Scientist: A tyrosine sits on one of the target's helices, in a site that mixes hydrophobic and charged side chains. The target is a plasmid stabilization protein from Pseudomonadota, with this sequence: MSHIKLSGRARGDIIQLYDFLAQFDLTVADNGNDAIIAGLEYLEAHPHSGAPVEDRPNVRKSIVAFGASGYLIFHKRYDKMDTNLIARIIHQKEWYDARTIGLAEEKIEEIQLN

The binder is a nanobody, numbered sequentially rather than by an antibody scheme. Our working design starts as: EVQLLESGGGLVQPGGSLRLSCAASGFFFFLYDMSWVRQAPGKGPEWVSGIGSRGGGTYYADSVKGRFTISRDNSKNTLYLQMNSLRAEDTAVYYCARNKWSGGRSVDDFDYRGQGTLVTVSS

Co-folded model of the target and the binder:
Amino acid sequence: MSHIKLSGRARGDIIQLYDFLAQFDLTVADNGNDAIIAGLEYLEAHPHSGAPVEDRPNVRKSIVAFGASGYLIFHKRYDKMDTNLIARIIHQKEWYDARTIGLAEEKIEEIQLN
Amino acid sequence: EVQLLESGGGLVQPGGSLRLSCAASGFFFFLYDMSWVRQAPGKGPEWVSGIGSRGGGTYYADSVKGRFTISRDNSKNTLYLQMNSLRAEDTAVYYCARNKWSGGRSVDDFDYRGQGTLVTVSS
Repeated sequence: MSHIKLSGRARGDIIQLYDFLAQFDLTVADNGNDAIIAGLEYLEAHPHSGAPVEDRPNVRKSIVAFGASGYLIFHKRYDKMDTNLIARIIHQKEWYDARTIGLAEEKIEEIQLN
Repeated sequence: EVQLLESGGGLVQPGGSLRLSCAASGFFFFLYDMSWVRQAPGKGPEWVSGIGSRGGGTYYADSVKGRFTISRDNSKNTLYLQMNSLRAEDTAVYYCARNKWSGGRSVDDFDYRGQGTLVTVSS
């Protein structure tokens, strides 16, 4: 059974994603949180899933369907520890914004497995 | 992997109080709504109380409202149930349960539960 770890930034991402939706509709926010949970559980069961990220070896992105766009889960595989580190969870539209792509990936290399 | 371990049960007189704890591990506790479910001898399981992962709040079955208080400490991965003004009908095995989705209150809405802790209210 593979392990999942959340980076501090990914934990913050989850909180911020919920809080954004909650200001408009608590039910929608709850549904978004449930979708993230389902995505993380899928990755735990399928640790090599997701699409490769260009120029980032051992990093993959997984799509979580929610609403019109959904979320992307960025995860780095550490095979020796049988662990996927969740680096970021980002709204899919934000990822394809040119300003966001570099910033979204910048912190992955600083994350400690814990 | 997912583990939920209840503690704090025991024998108490009517009108007394107990505080139950549930230690959680093997999952990201802060993401999940959590519930207490009880099962009296010879009866089916009964949802007692629930608490949201974040701004979802606290919820109670009518039978315990005003007497029981659910709380959680996400930094310690622990769920609590403060039970006051206990009655004989509160006698049951109490289970800590993880909700599959937000707002669940029926047996089919929980995917994991612990082994339970026995609460006996008897003079």

Colleague: The structures and outcomes I describe are all computed, so real binding may differ.

Scientist: Before I order F to D at position 30, does it hurt binding?

Colleague: Yes, predicted binding suffers. F30, in CDR1, rests against the target's L6, R11 and I14. The aspartate variant has no reliable pose, but a short, charged side chain probably suits that largely hydrophobic patch poorly.

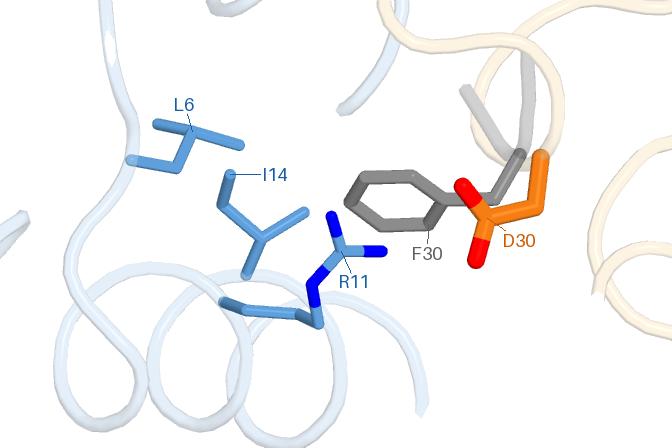
F to D at position 30, overlaid on the earlier pose, with the old side chain gray, the new one orange, and target residues L6, R11 and I14 blue. Here and below, any dashes link polar atoms that lie close in one sampled model; the text follows the consensus of the predictions, so the two can differ.

Scientist: Is F to M at position 28 expected to enhance or reduce affinity?

Colleague: It's expected to reduce it. F28, also in CDR1, lies along the target's strand at I4, K5 and L6. With methionine, the binder's placement is uncertain. A flat ring may cover that strand better than a flexible chain.

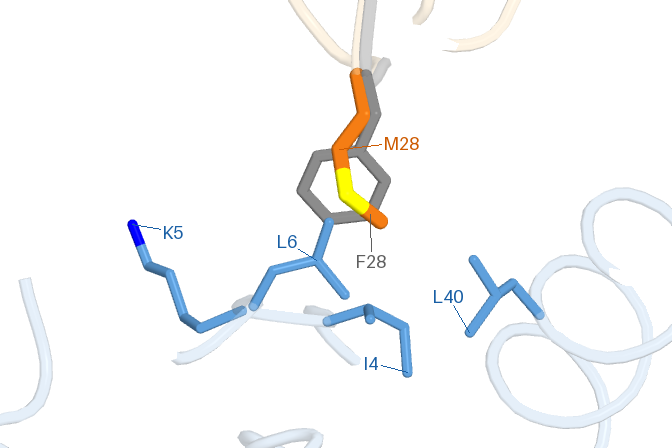
F to M at position 28, overlaid on the earlier pose, with target residues I4, K5, L6 and L40.

Scientist: Can a design with S to K at position 102 out-bind the working design?

Colleague: No, it's predicted to fall short. S102, in CDR3, sits against the target's D30 and hydrogen-bonds to its D34 through both backbone and side chain. Lysine looks attractive beside those acids, but gives no dependable pose. I suspect serine's close fit matters more than charge.

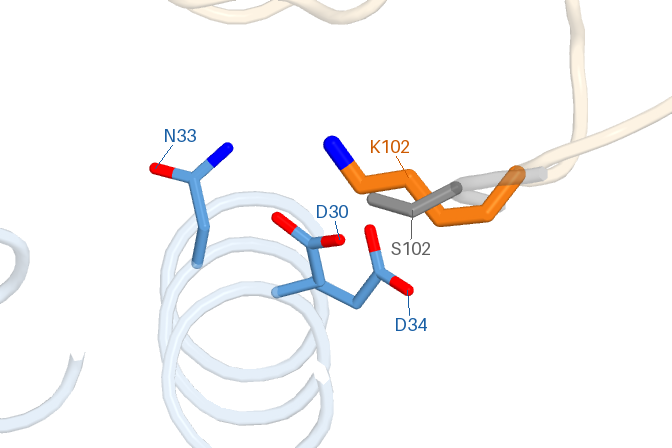
S to K at position 102, with target residues D30, N33 and D34.

Scientist: Is binding worse or better with S to P at position 53?

Colleague: Worse, in the prediction. S53, in CDR2, only grazes the target's N33, and the variant can't be placed reliably, so contacts explain little. Proline may restrict the loop's backbone unfavorably.

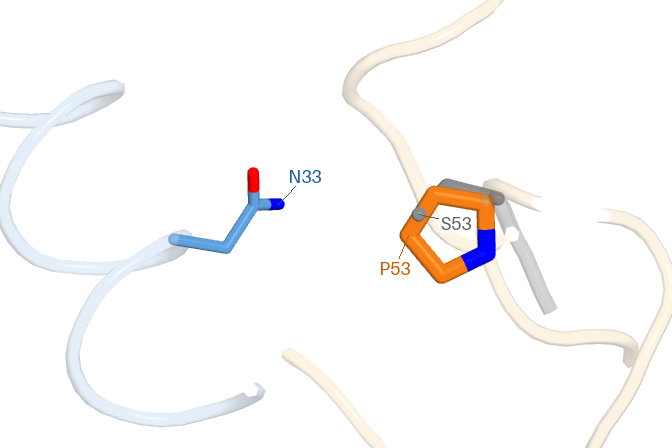
S to P at position 53, with target residue N33.

Scientist: Do Y to F at position 32 and R to Y at position 54 together strengthen binding?

Colleague: No, modelled binding gets weaker. Y32, in CDR1, contacts the target's I37 and hydrogen-bonds to its E41. R54, in CDR2, lies against the target's Y18 and forms a salt bridge with its D19. The changes remove a hydroxyl and a positive charge, leaving the pose uncertain, and I can't apportion the loss between them.

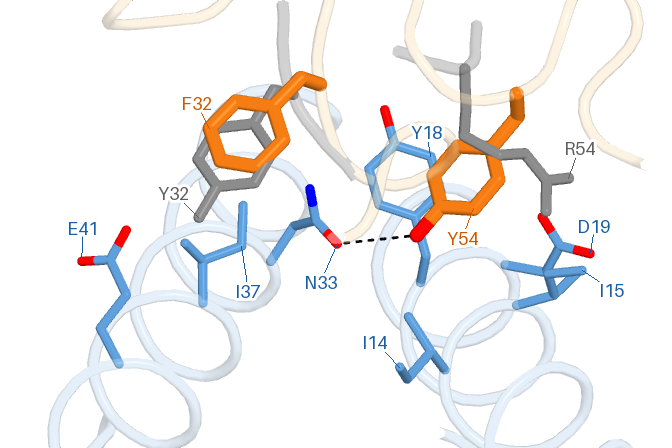
Y to F at position 32 and R to Y at position 54, with target residues Y18, D19, I37 and E41.

Scientist: Does F to Y at position 28 hurt binding?

Colleague: No, it's predicted to help, and this becomes the working design. The ring gives up the target's I4 and K5 but stays on L6 and adds a hydrogen bond to its backbone. Elsewhere, the binder's F30 reaches the target's I15, and R54 hydrogen-bonds to the target's N33. Any of these could contribute.

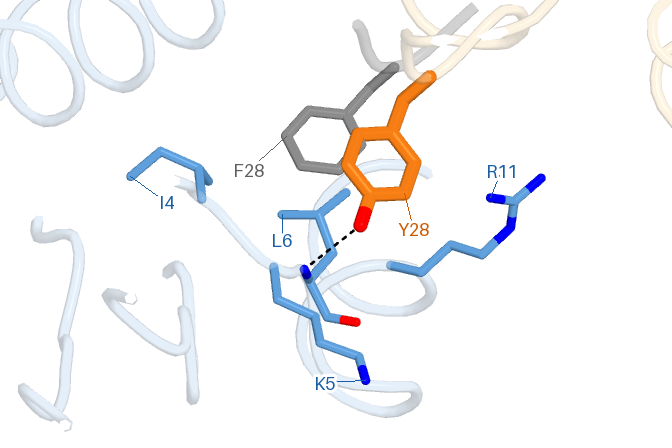
F to Y at position 28, with target residues I4, K5, L6 and R11.

Scientist: Should we expect S to R at position 102 to enhance affinity or reduce it?

Colleague: It's expected to reduce it sharply. No trustworthy pose emerges. As with lysine, a long positive side chain seems unable to replace serine's short-range hydrogen bonding to the target's D34.

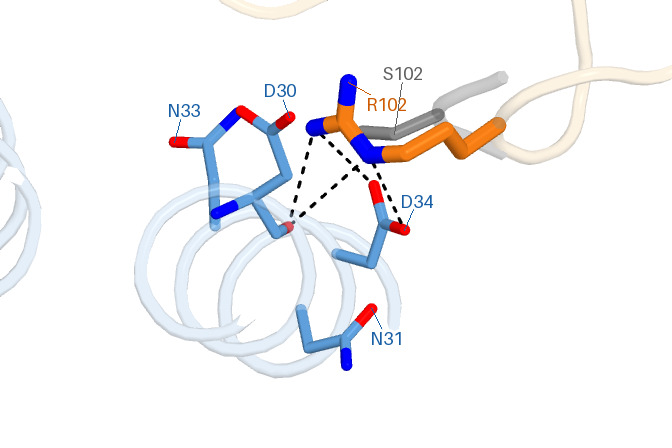
S to R at position 102, with target residues D30, N31, N33 and D34.

Scientist: Can a design with G to Y at position 56 out-bind the working design?

Colleague: Yes, by a wide predicted margin, so we carry it forward. Glycine at this CDR2 position has no consistent contact. Tyrosine settles against the target's Y18, A22 and L26 and hydrogen-bonds to its D19, putting both ring and hydroxyl to use. That apparently outweighs any repulsion from the binder's D33, which now lies near the target's D30.

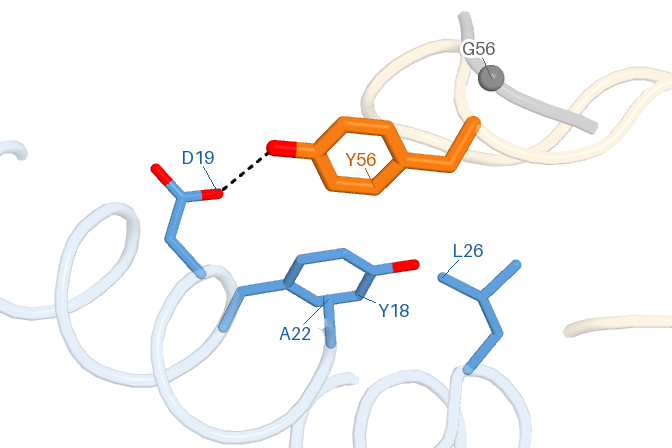
G to Y at position 56, with target residues Y18, D19, A22 and L26.

Scientist: Is binding worse or better with S to Y at position 102?

Colleague: Much worse, as modelled, and the pose is unresolved. Tyrosine keeps a hydroxyl, but holds it much farther from the backbone. Given lysine and arginine too, I infer there is little room beside the target's D30 and D34.

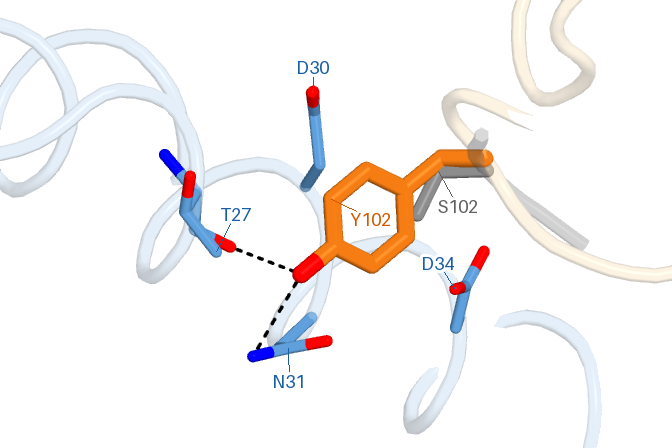
S to Y at position 102, with target residues T27, D30, N31 and D34.

Scientist: Does combining G to S at position 57 with W to Y at position 101 strengthen binding?

Colleague: Yes, predicted binding strengthens, and both changes enter the working design. S57, in CDR2, brushes the target's L26, where glycine has no lasting contact. Position 101, in CDR3, only skims the target's D34 with either ring. These light contacts don't explain the gain, and neither change can take the credit alone.

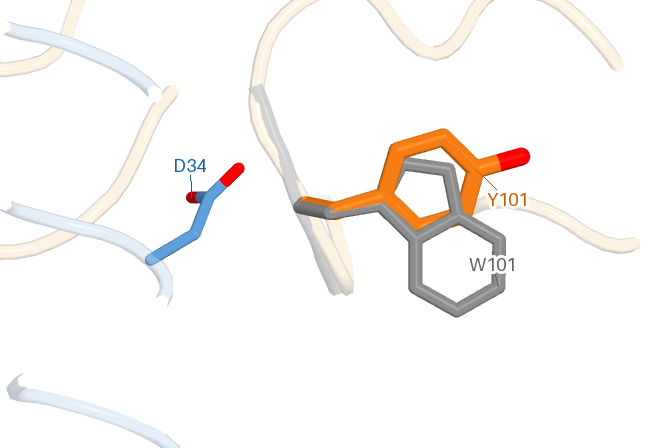
W to Y at position 101, with target residue D34.

Scientist: Before R to K at position 54 goes on the order sheet, does it hurt binding?

Colleague: No, it's predicted to be essentially neutral, and we keep arginine. Both side chains lean on the target's Y18 and hydrogen-bond to its N33. Either long chain with a positive tip seems to serve.

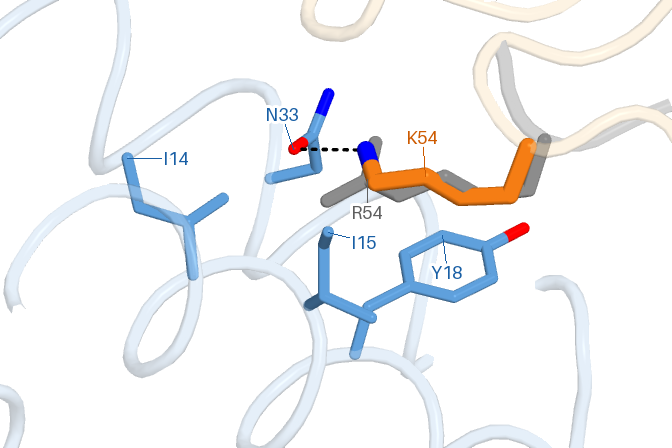
R to K at position 54, with target residues I14, I15, Y18 and N33.

Scientist: Is L to R at position 31 expected to be affinity-enhancing or affinity-reducing?

Colleague: It's expected to be strongly reducing. L31, in CDR1, nestles against the target's I14 and I37, with a backbone hydrogen bond to its N33. The arginine variant has no reliable placement, plausibly because burying a charge between those isoleucines is costly.

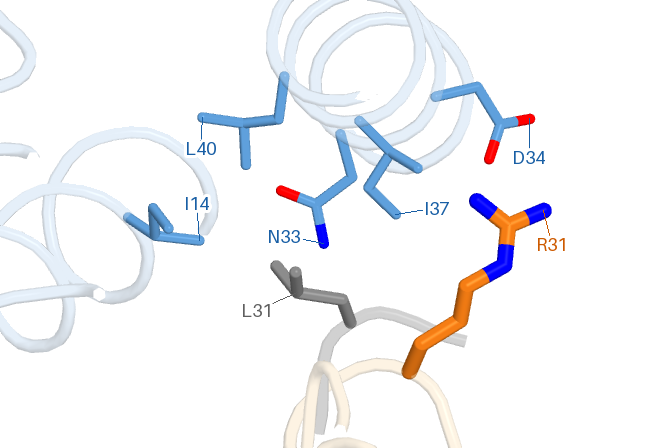
L to R at position 31, with target residues I14, N33, D34, I37 and L40.

Scientist: With L to V at position 31 and Y to N at position 101, can the binder beat the working design?

Colleague: No, its computed binding falls far short. V31 keeps the backbone bond to the target's N33 and the contact with I37, but loses I14. N101 grazes the target's D34, as tyrosine does. Valine's shorter reach is a plausible cause, though losing the ring at 101 may also matter.

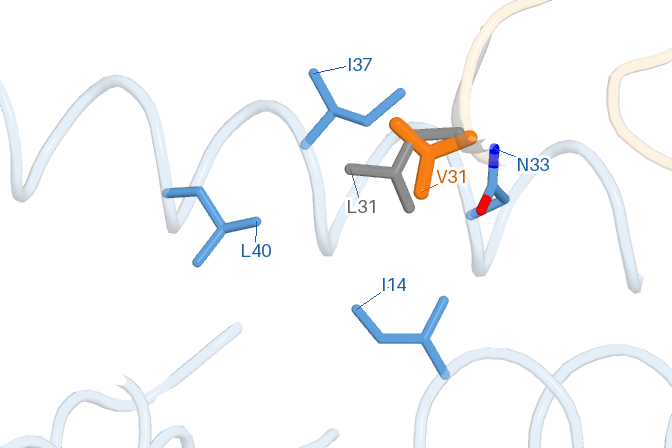
L to V at position 31, with target residues I14, N33, I37 and L40.

Scientist: Is binding worse or better with Y to F at position 28?

Colleague: Neither; predicted binding is about the same, so Y28 stays. Phenylalanine loses the hydrogen bond to the target's L6 backbone and again covers I4, K5 and L6. Tyrosine's earlier advantage seems to depend on the rest of the interface.

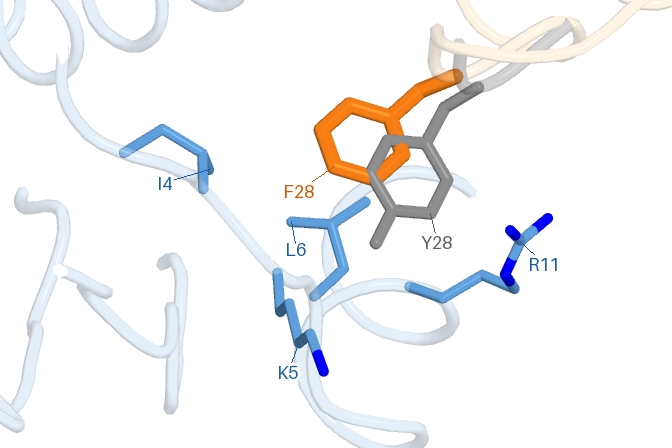
Y to F at position 28, with target residues I4, K5, L6 and R11.

Scientist: Do L to Q at position 31 and S to H at position 102 strengthen binding?

Colleague: No, predicted binding gets far weaker, with no convincing pose. Glutamine brings a polar group to where leucine meets the target's I14 and I37, while histidine adds bulk where serine bonds to its D34. Either or both could be responsible.

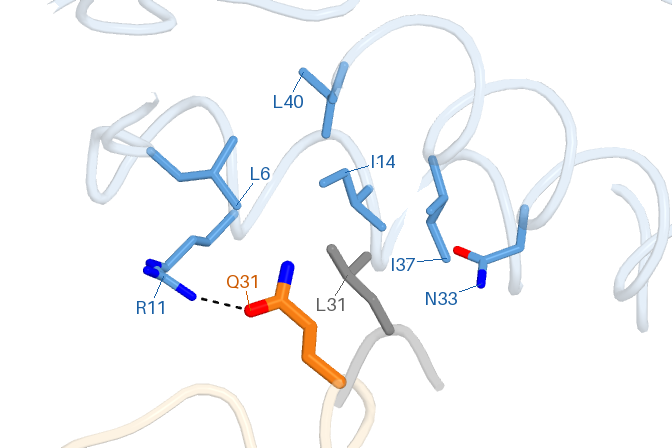
L to Q at position 31, with target residues I14, N33, I37 and L40.

Scientist: Would Y to F at position 101 hurt binding?

Colleague: No, it's essentially neutral in the prediction, and we retain Y101. Both rings make only glancing contact with the target's D34, so the hydroxyl appears dispensable.

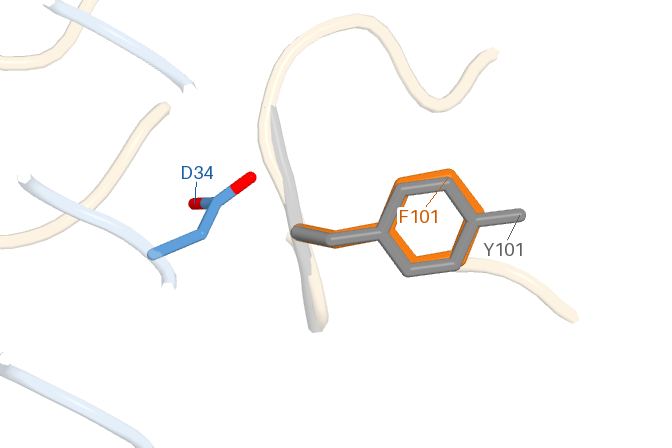
Y to F at position 101, with target residue D34.

Scientist: Which design ranks best overall?

Colleague: The one carrying Y28, Y56, S57 and Y101. It is predicted to bind far better than the start, with a confidently modelled interface. Its sequence is: EVQLLESGGGLVQPGGSLRLSCAASGFYFFLYDMSWVRQAPGKGPEWVSGIGSRGYSTYYADSVKGRFTISRDNSKNTLYLQMNSLRAEDTAVYYCARNKYSGGRSVDDFDYRGQGTLVTVSS

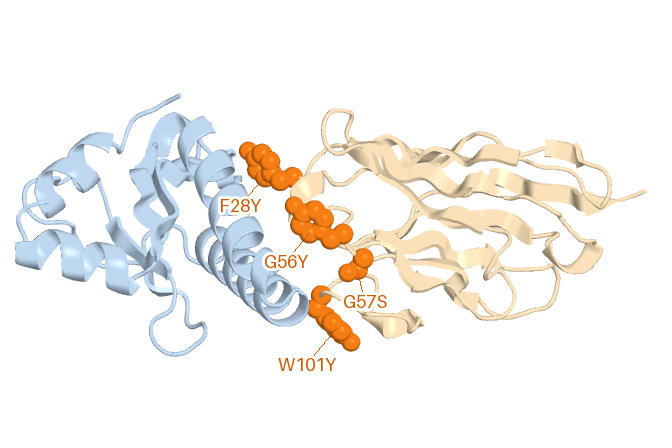
The whole final complex, with the target pale blue, the binder pale orange, and side chains that differ from the start as orange spheres.

Scientist: So what does this target want from a binder?

Colleague: In CDR1, the predictions favor hydrophobic coverage: an aromatic ring at 28 on the target's L6, phenylalanine at 30 against L6, R11, I14 and I15, and leucine at 31 spanning I14 and I37. The binder's Y32 also rests on I37.

In CDR2, they favor arginine or lysine at 54 and tyrosine at 56, both against the target's Y18, with the ring at 56 extending the interface to A22 and L26. Serine at 57 and tyrosine at 101 help as a pair, and phenylalanine does about as well at 101. At 102, in CDR3, they favor a small serine that hydrogen-bonds to the target's D34.

They argue against charge at 30 or 31, methionine at 28, proline at 53, and bulky side chains at 102, even positive ones that seem to complement the target's acids.